Side-chain changes in a minibinder against an ArsR-family regulator

The target, an ArsR-family transcriptional regulator from Kutzneria or one domain of it, has the sequence MHERDTESATFGALADPSRRAVLRLLSEHAELTASEIAAAFHHIGRTAVSTHLRILRQAGLVQERRQGRFRLYSLRTRPVQDAANILSRLVNTHSHQQHHRVEPVVPLTGG

The starting design is an 80-residue minibinder with the sequence SPAEILLELLEILQDIFEIIMRVEARRNGEDPAEFFAFFRFVENGGSGRARFRFSPFFREFSEEFLRAYRQLKRLYRRAQ

Backbone model:
Amino acid sequence: MHERDTESATFGALADPSRRAVLRLLSEHAELTASEIAAAFHHIGRTAVSTHLRILRQAGLVQERRQGRFRLYSLRTRPVQDAANILSRLVNTHSHQQHHRVEPVVPLTGG
Amino acid sequence: SPAEILLELLEILQDIFEIIMRVEARRNGEDPAEFFAFFRFVENGGSGRARFRFSPFFREFSEEFLRAYRQLKRLYRRAQ
């Protein structure tokens, strides 16, 4: 039950190209404020960035840390990787040709 | 339509792969340009002979991803 609801929320969050662009920006930096994220995008505005960040945080794809008056956002790498694995597996299972490879059981350990 | 759905899935999968590649490149002190070279090499049918310093998990992930990505491209081309 909850696993399917979580997957649906995650893919809903990833369906928007602007939200993926925010994630891409966060993949390039350790932490950014909402103002810094908004400055990187000419077309989505500050209010839309805040909405995107809320959706991404609620889906578990970004995390928020308070430092003084500022909120710093960073990418949660493992949930994004998990979403990619799930999507890839769904595609590969649909083809019925994915018995060649065992699901990766080794998380990112070197990072 | 089936082609439109497949195209959206391709875009999502490609964007997620780029995000993960950038994280891996940063963790390894690599230039993200290695990501573009690797992705383009594999997209053109190359095998994993490119010399990228990636974690074992990322290497296994990229193989599963690339298999899925190629399958989606095949399906998309057939649906057009």

The site consists mainly of two helical stretches of the target. One runs from L14 to E28 and carries the charged R20, R24 and E28; the other runs from T77 to S95 and mixes nonpolar with uncharged polar side chains. The binder's first helix reaches both, and its third helix lies along the second. All structures here are computed, and every verdict on binding rests on a prediction, not a measurement. Each variant changes the binder and is compared with the incumbent, the best design up to that point.

The first variant, L13M, replaces a first-helix leucine that rests against the target's L87. It is expected to help and becomes the incumbent. The methionine only grazes L87, S88 and V91, while the binder's I12 gains the target's R20 and its F57 and E64 each give up a contact. A flexible chain may let the helix settle differently, but the contacts offer no clear explanation.

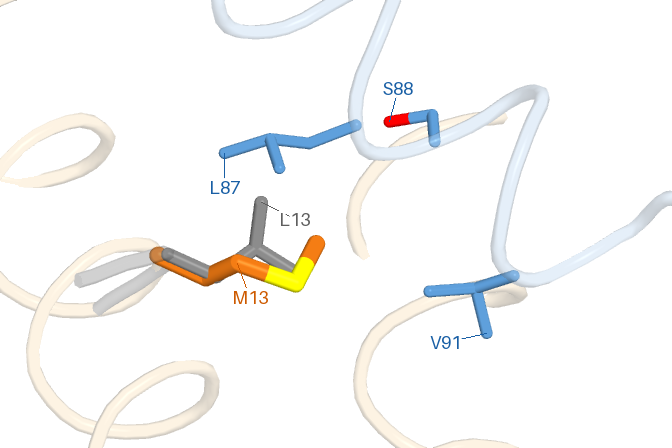
L13M beside the target's L87, S88 and V91, with the old side chain in gray, the new one in orange and target residues in blue. The close-ups each come from a single predicted structure, whose polar contacts are dashed; only those that persist from model to model count as bonds in the text.

In the third helix, F61T changes a phenylalanine lying against the target's A84. Predicted binding is about the same, and the incumbent stands. The threonine forms a hydrogen bond with the target's N85, which may offset the lost nonpolar contact.

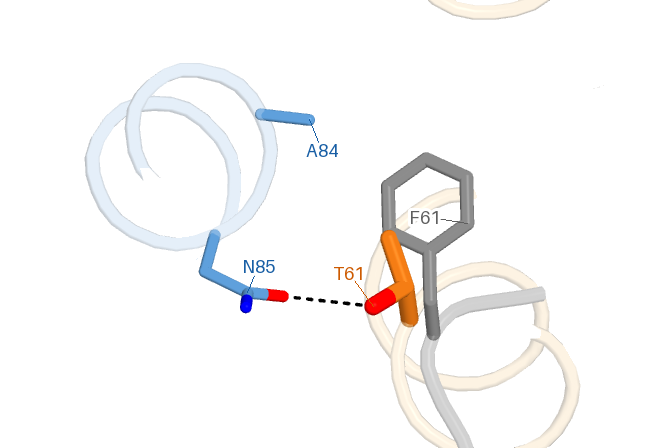
F61T with the target's A84 and N85.

I20L alters a first-helix residue touching the target's V80 and Q81. This change is expected to help and is carried forward. Leucine keeps the same partners, and the binder's I19 loses the target's L75. The benefit may come from shape or from leucine's greater preference for helices.

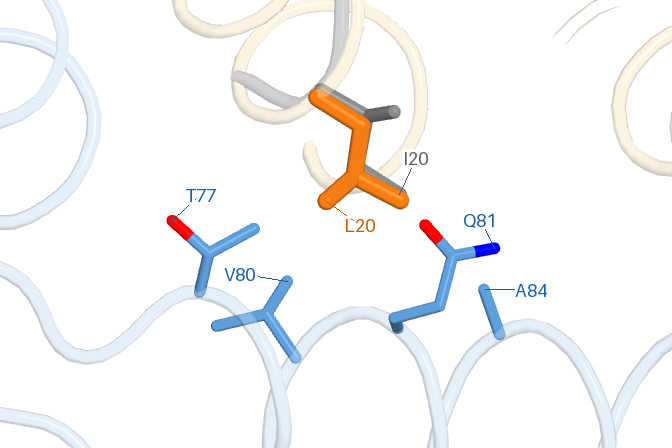
I20L with the target's T77, V80, Q81 and A84.

The next variant combines I19S, at a residue lying against the target's L23 and R24, with L72A, at one meeting the target's V91. The pair is expected to hurt badly and is discarded. The binder can no longer be placed reliably. Both changes remove nonpolar bulk, and this variant cannot separate their effects.

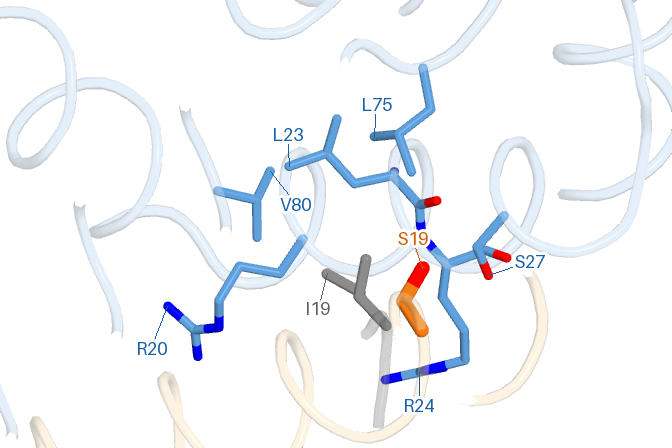
I19S, with the variant laid onto the earlier design's pose, near the target's L23 and R24.

R22L replaces a first-helix arginine that forms a salt bridge with the target's E28 but sits near the like charge of its R24. No real difference is expected, and the arginine stays. Leucine lies against the target's S27 and E28, and the binder's F61 loses N85. Removing an attraction and a repulsion together may leave the balance unchanged.

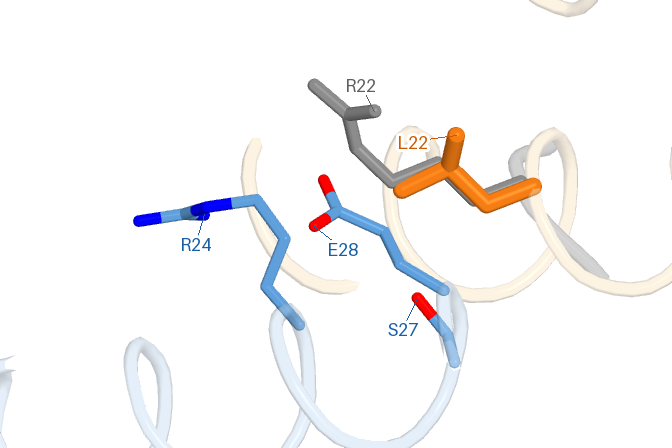
R22L with the target's R24, S27 and E28.

A68Y changes a third-helix alanine that sits against the target's S88 and V91. It is expected to hurt severely and is dropped. Tyrosine touches S88 and N92 but loses V91. The helices probably approach too closely here to accommodate a ring.

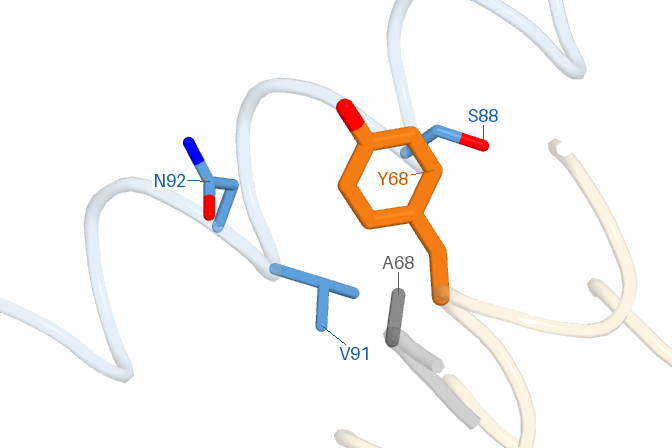
A68Y with the target's S88, V91 and N92.

I12L, at a first-helix residue touching the target's R20, is paired with F61P, at the ring contacting its A84 and N85. Together they are expected to hurt greatly, and the incumbent remains. L12 reaches the target's F11, L14, R20 and L87, whereas P61 makes no lasting contact. Proline is the likelier culprit, since it removes the ring and cannot donate a helical backbone hydrogen bond.

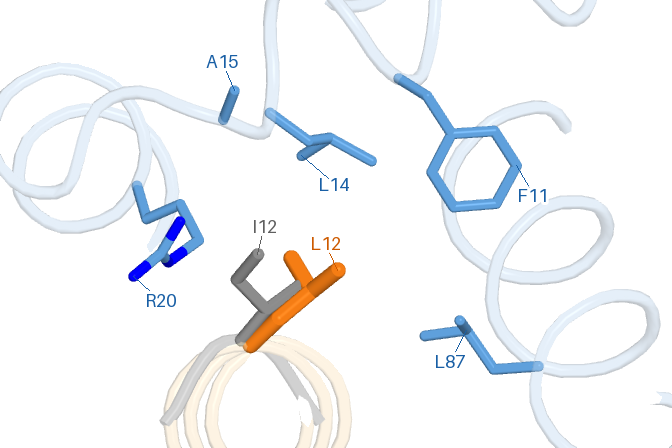
I12L with the target's F11, L14, R20 and L87.

Another variant pairs I12L, at that same contact with R20, with F35P, at a loop residue with no regular target partner. This combination is expected to help, and both changes enter the incumbent. L12 spans the target's L14, R20 and L87, and P35 stays off the interface. The binder's P32 gains the target's E28, while its E18 lies less against R24 and its F61 leaves N85. Broader nonpolar contact and a stiffer loop are both plausible causes, and neither is isolated. The result does strengthen the case against F61P.

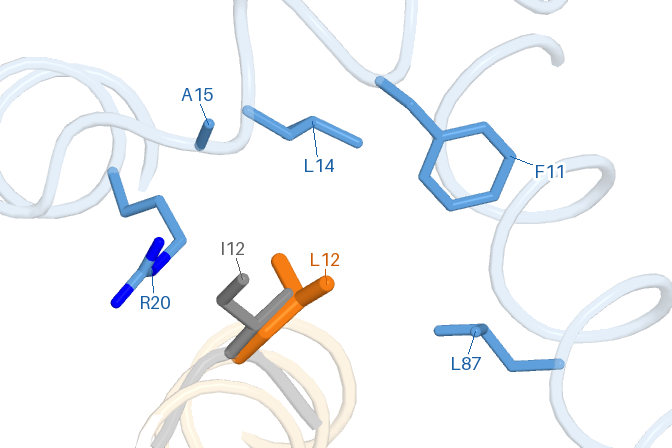
I12L in the variant with F35P, beside the target's L14, R20 and L87.

V23A changes a first-helix valine resting on the target's S27 and T77, and the accompanying F65I a third-helix ring against its A84. The variant is expected to hurt and is not kept. A23 only brushes the target's S27, L75 and T77, while I65 still meets A84. The binder's I19, F61 and E64 gain contacts, but these apparently do not make up for one or both of the smaller side chains.

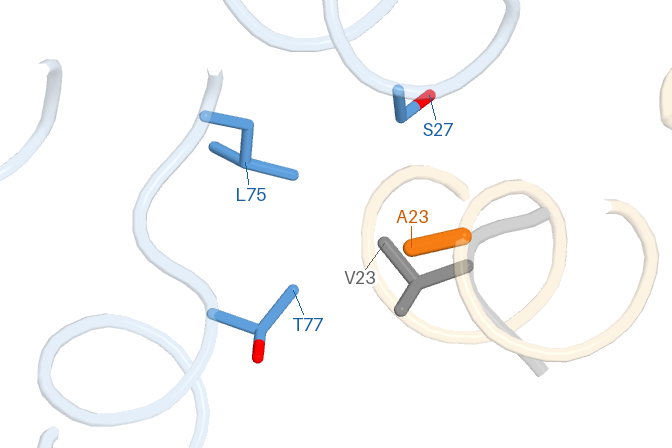
V23A with the target's S27, L75 and T77.

R22L returns alongside F61A. In the incumbent, R22 touches the target's R24, S27 and E28, and F61 its Q81 and A84. The pair is expected to hurt, so neither is adopted. L22 keeps those neighbours without the salt bridge, A61 falls out of contact, and the binder's V23 and P32 lose T77 and E28, respectively. Since R22L was neutral on an earlier incumbent, suspicion falls on the missing ring.

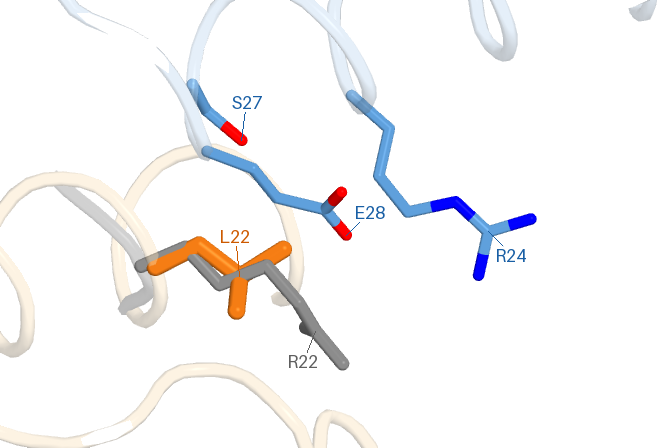
R22L with the target's R24, S27 and E28.

F65I is then tried alone, at the ring against the target's A84. It is expected to hurt, and phenylalanine is retained. Isoleucine still touches A84, and the binder even gains a salt bridge from D15 to the target's R24 and a contact from F61 to N85. The ring may fill the space or support the helix better. This change could account for the earlier loss with V23A, leaving that alanine's effect unknown.

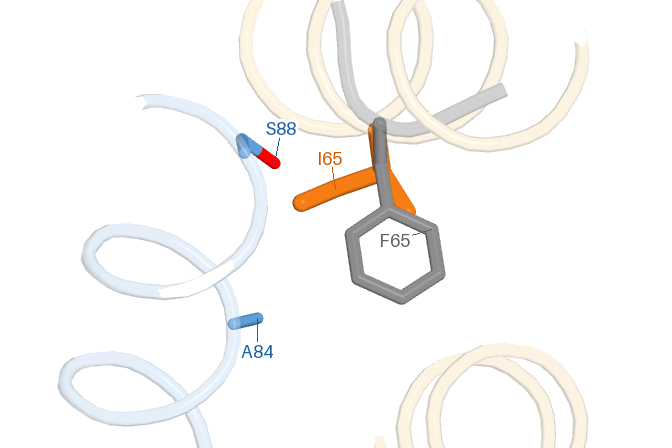
F65I with the target's A84 and S88.

F61A, at the contact with the target's Q81 and A84, is next joined by E64N, at a glutamate that touches its S88 and has a backbone hydrogen bond with its N92. These changes are expected to hurt and are set aside. N64 keeps the bond but loses S88, and A61 again has no stable partner, although the salt bridge from D15 to the target's R24 appears. Both variants containing F61A fare worse, which suggests that the ring matters without clearing E64N.

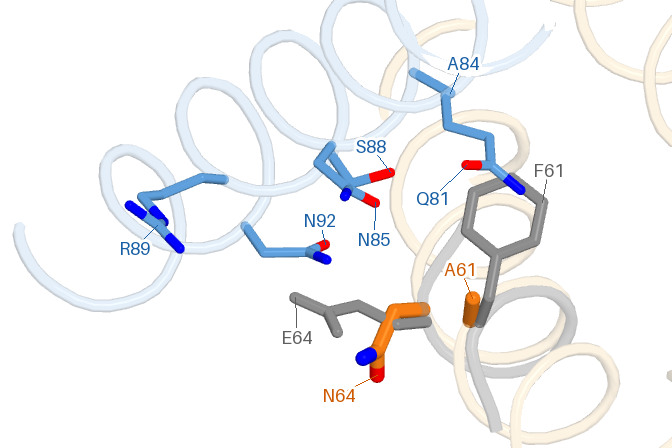
E64N and F61A with the target's Q81, A84, S88 and N92.

V23K replaces the valine against the target's S27 and T77. The lysine is expected to hurt, and the incumbent holds. It contacts the target's L75 instead, as does the binder's I19. The binder's R26 shifts its hydrogen bond from the backbone of S27 to that of E28, and D15 pairs with R24. A long, charged chain seems to fit this spot less well than a compact, nonpolar one.

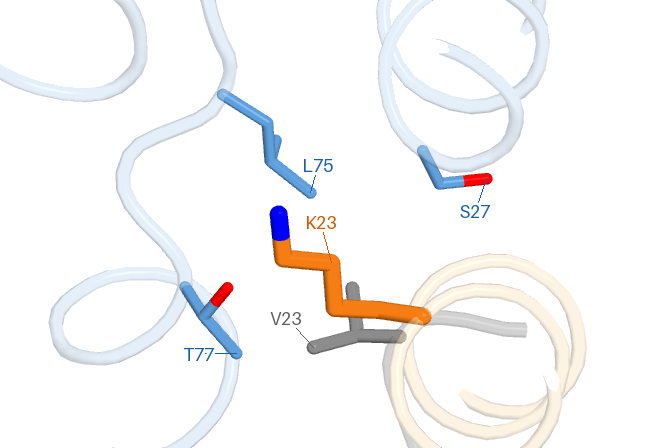
V23K with the target's S27, L75 and T77.

L9V changes a first-helix residue with no persistent target contact. It is expected to make little difference and is not carried forward. Valine likewise stays off the interface, which probably explains the result. The salt bridge from D15 to the target's R24 appears without evident benefit.

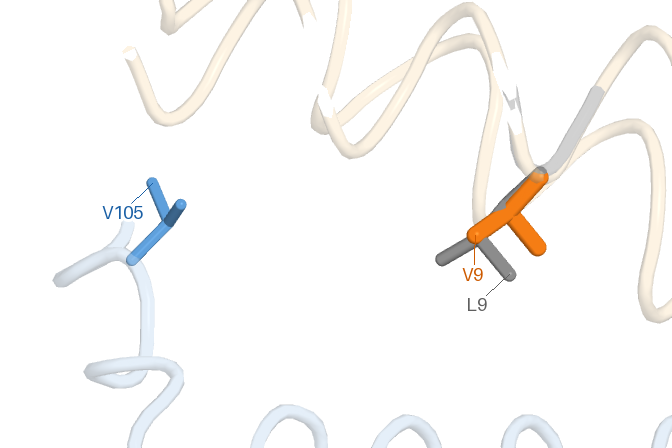
L9V with the target's V105.

I19S is now made by itself, at the isoleucine against the target's L23 and R24. It is expected to hurt badly and is rejected. Once more, no reliable binding position emerges. Isoleucine probably anchors the helix by covering L23 and the aliphatic part of R24, which a small, polar serine cannot do. This change suffices to explain the earlier collapse, so the effect of L72A remains open.

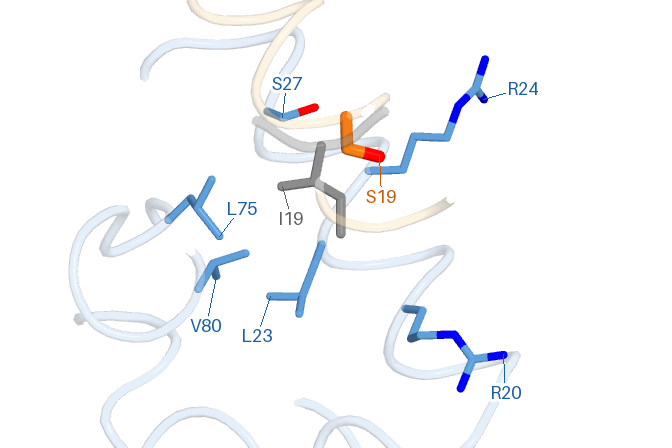
I19S alone, with the variant laid onto the earlier design's pose, near the target's L23 and R24.

F61T is revisited on the current incumbent, where the ring touches the target's Q81 and A84. This time it is expected to hurt, and F61 stays. Threonine again hydrogen-bonds to the target's N85. That bond may have balanced the loss of A84 before, yet fall short now that the ring also covers Q81.

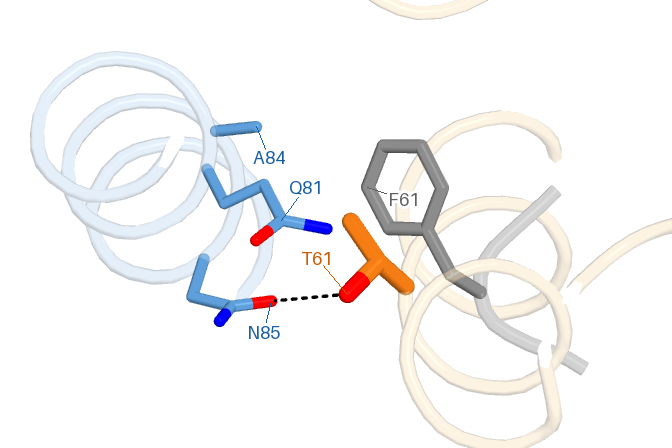
F61T with the target's Q81, A84 and N85.

L20I restores the starting residue at the contact with the target's V80 and Q81. The reversal is expected to hurt, so leucine remains. Isoleucine has the same partners, and D15 gains its salt bridge to the target's R24. The preference for leucine thus holds in two backgrounds, though the contacts do not reveal its cause.

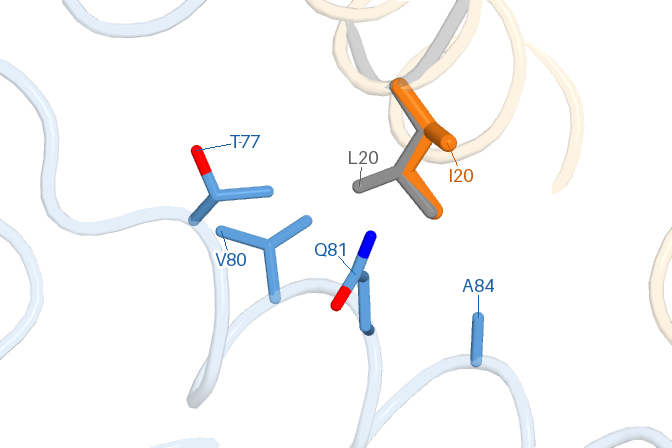
L20I with the target's T77, V80, Q81 and A84.

N44D, at a second-helix residue outside the interface, is combined with F65I at the contact with the target's A84. This variant is expected to hurt and is not adopted. D44 finds no target partner, and I65 only skims A84 and S88. Because F65I is unfavorable alone, the loss need not involve N44D.

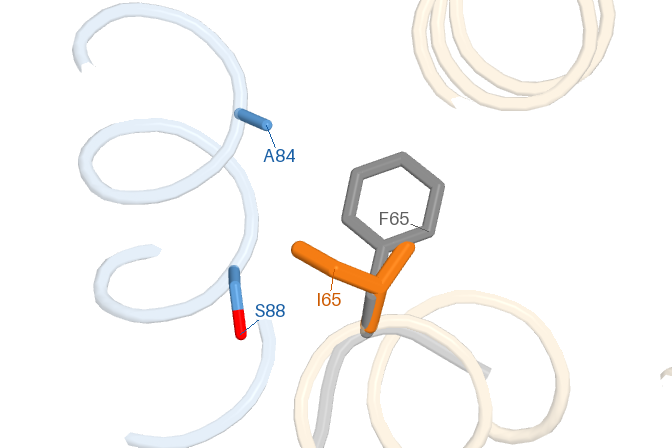
F65I in the variant with N44D, beside the target's A84 and S88.

The best design overall carries I12L, L13M, I20L and F35P. It has a confidently modelled interface and is predicted to bind far better than the starting design. Its sequence is SPAEILLELLELMQDIFEILMRVEARRNGEDPAEPFAFFRFVENGGSGRARFRFSPFFREFSEEFLRAYRQLKRLYRRAQ

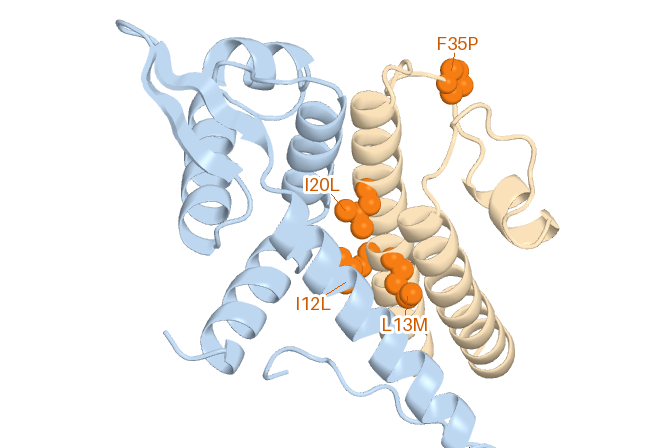
The final complex, with the target in pale blue, the binder in pale orange and side chains that differ from the start as orange spheres.

For this target, the predictions favor a nonpolar face on the binder's first helix: isoleucine at 19 against the target's L23 and R24, leucine at 20 against V80 and Q81, and valine over lysine at 23 against S27 and T77. Methionine is preferred at 13 despite its light contact, while L12 and P35 are supported only as a pair. The binder's D15, E18 and R22 form modelled salt bridges with the target's R20, R24 and E28, but R22 appears replaceable and the other two are untested.

On the third helix, the predictions favor phenylalanines at 61 and 65 around the target's A84, and a small residue at 68 against S88 and V91. They weigh most heavily against a small polar residue at 19, a bulky ring at 68 and, by inference, proline at 61.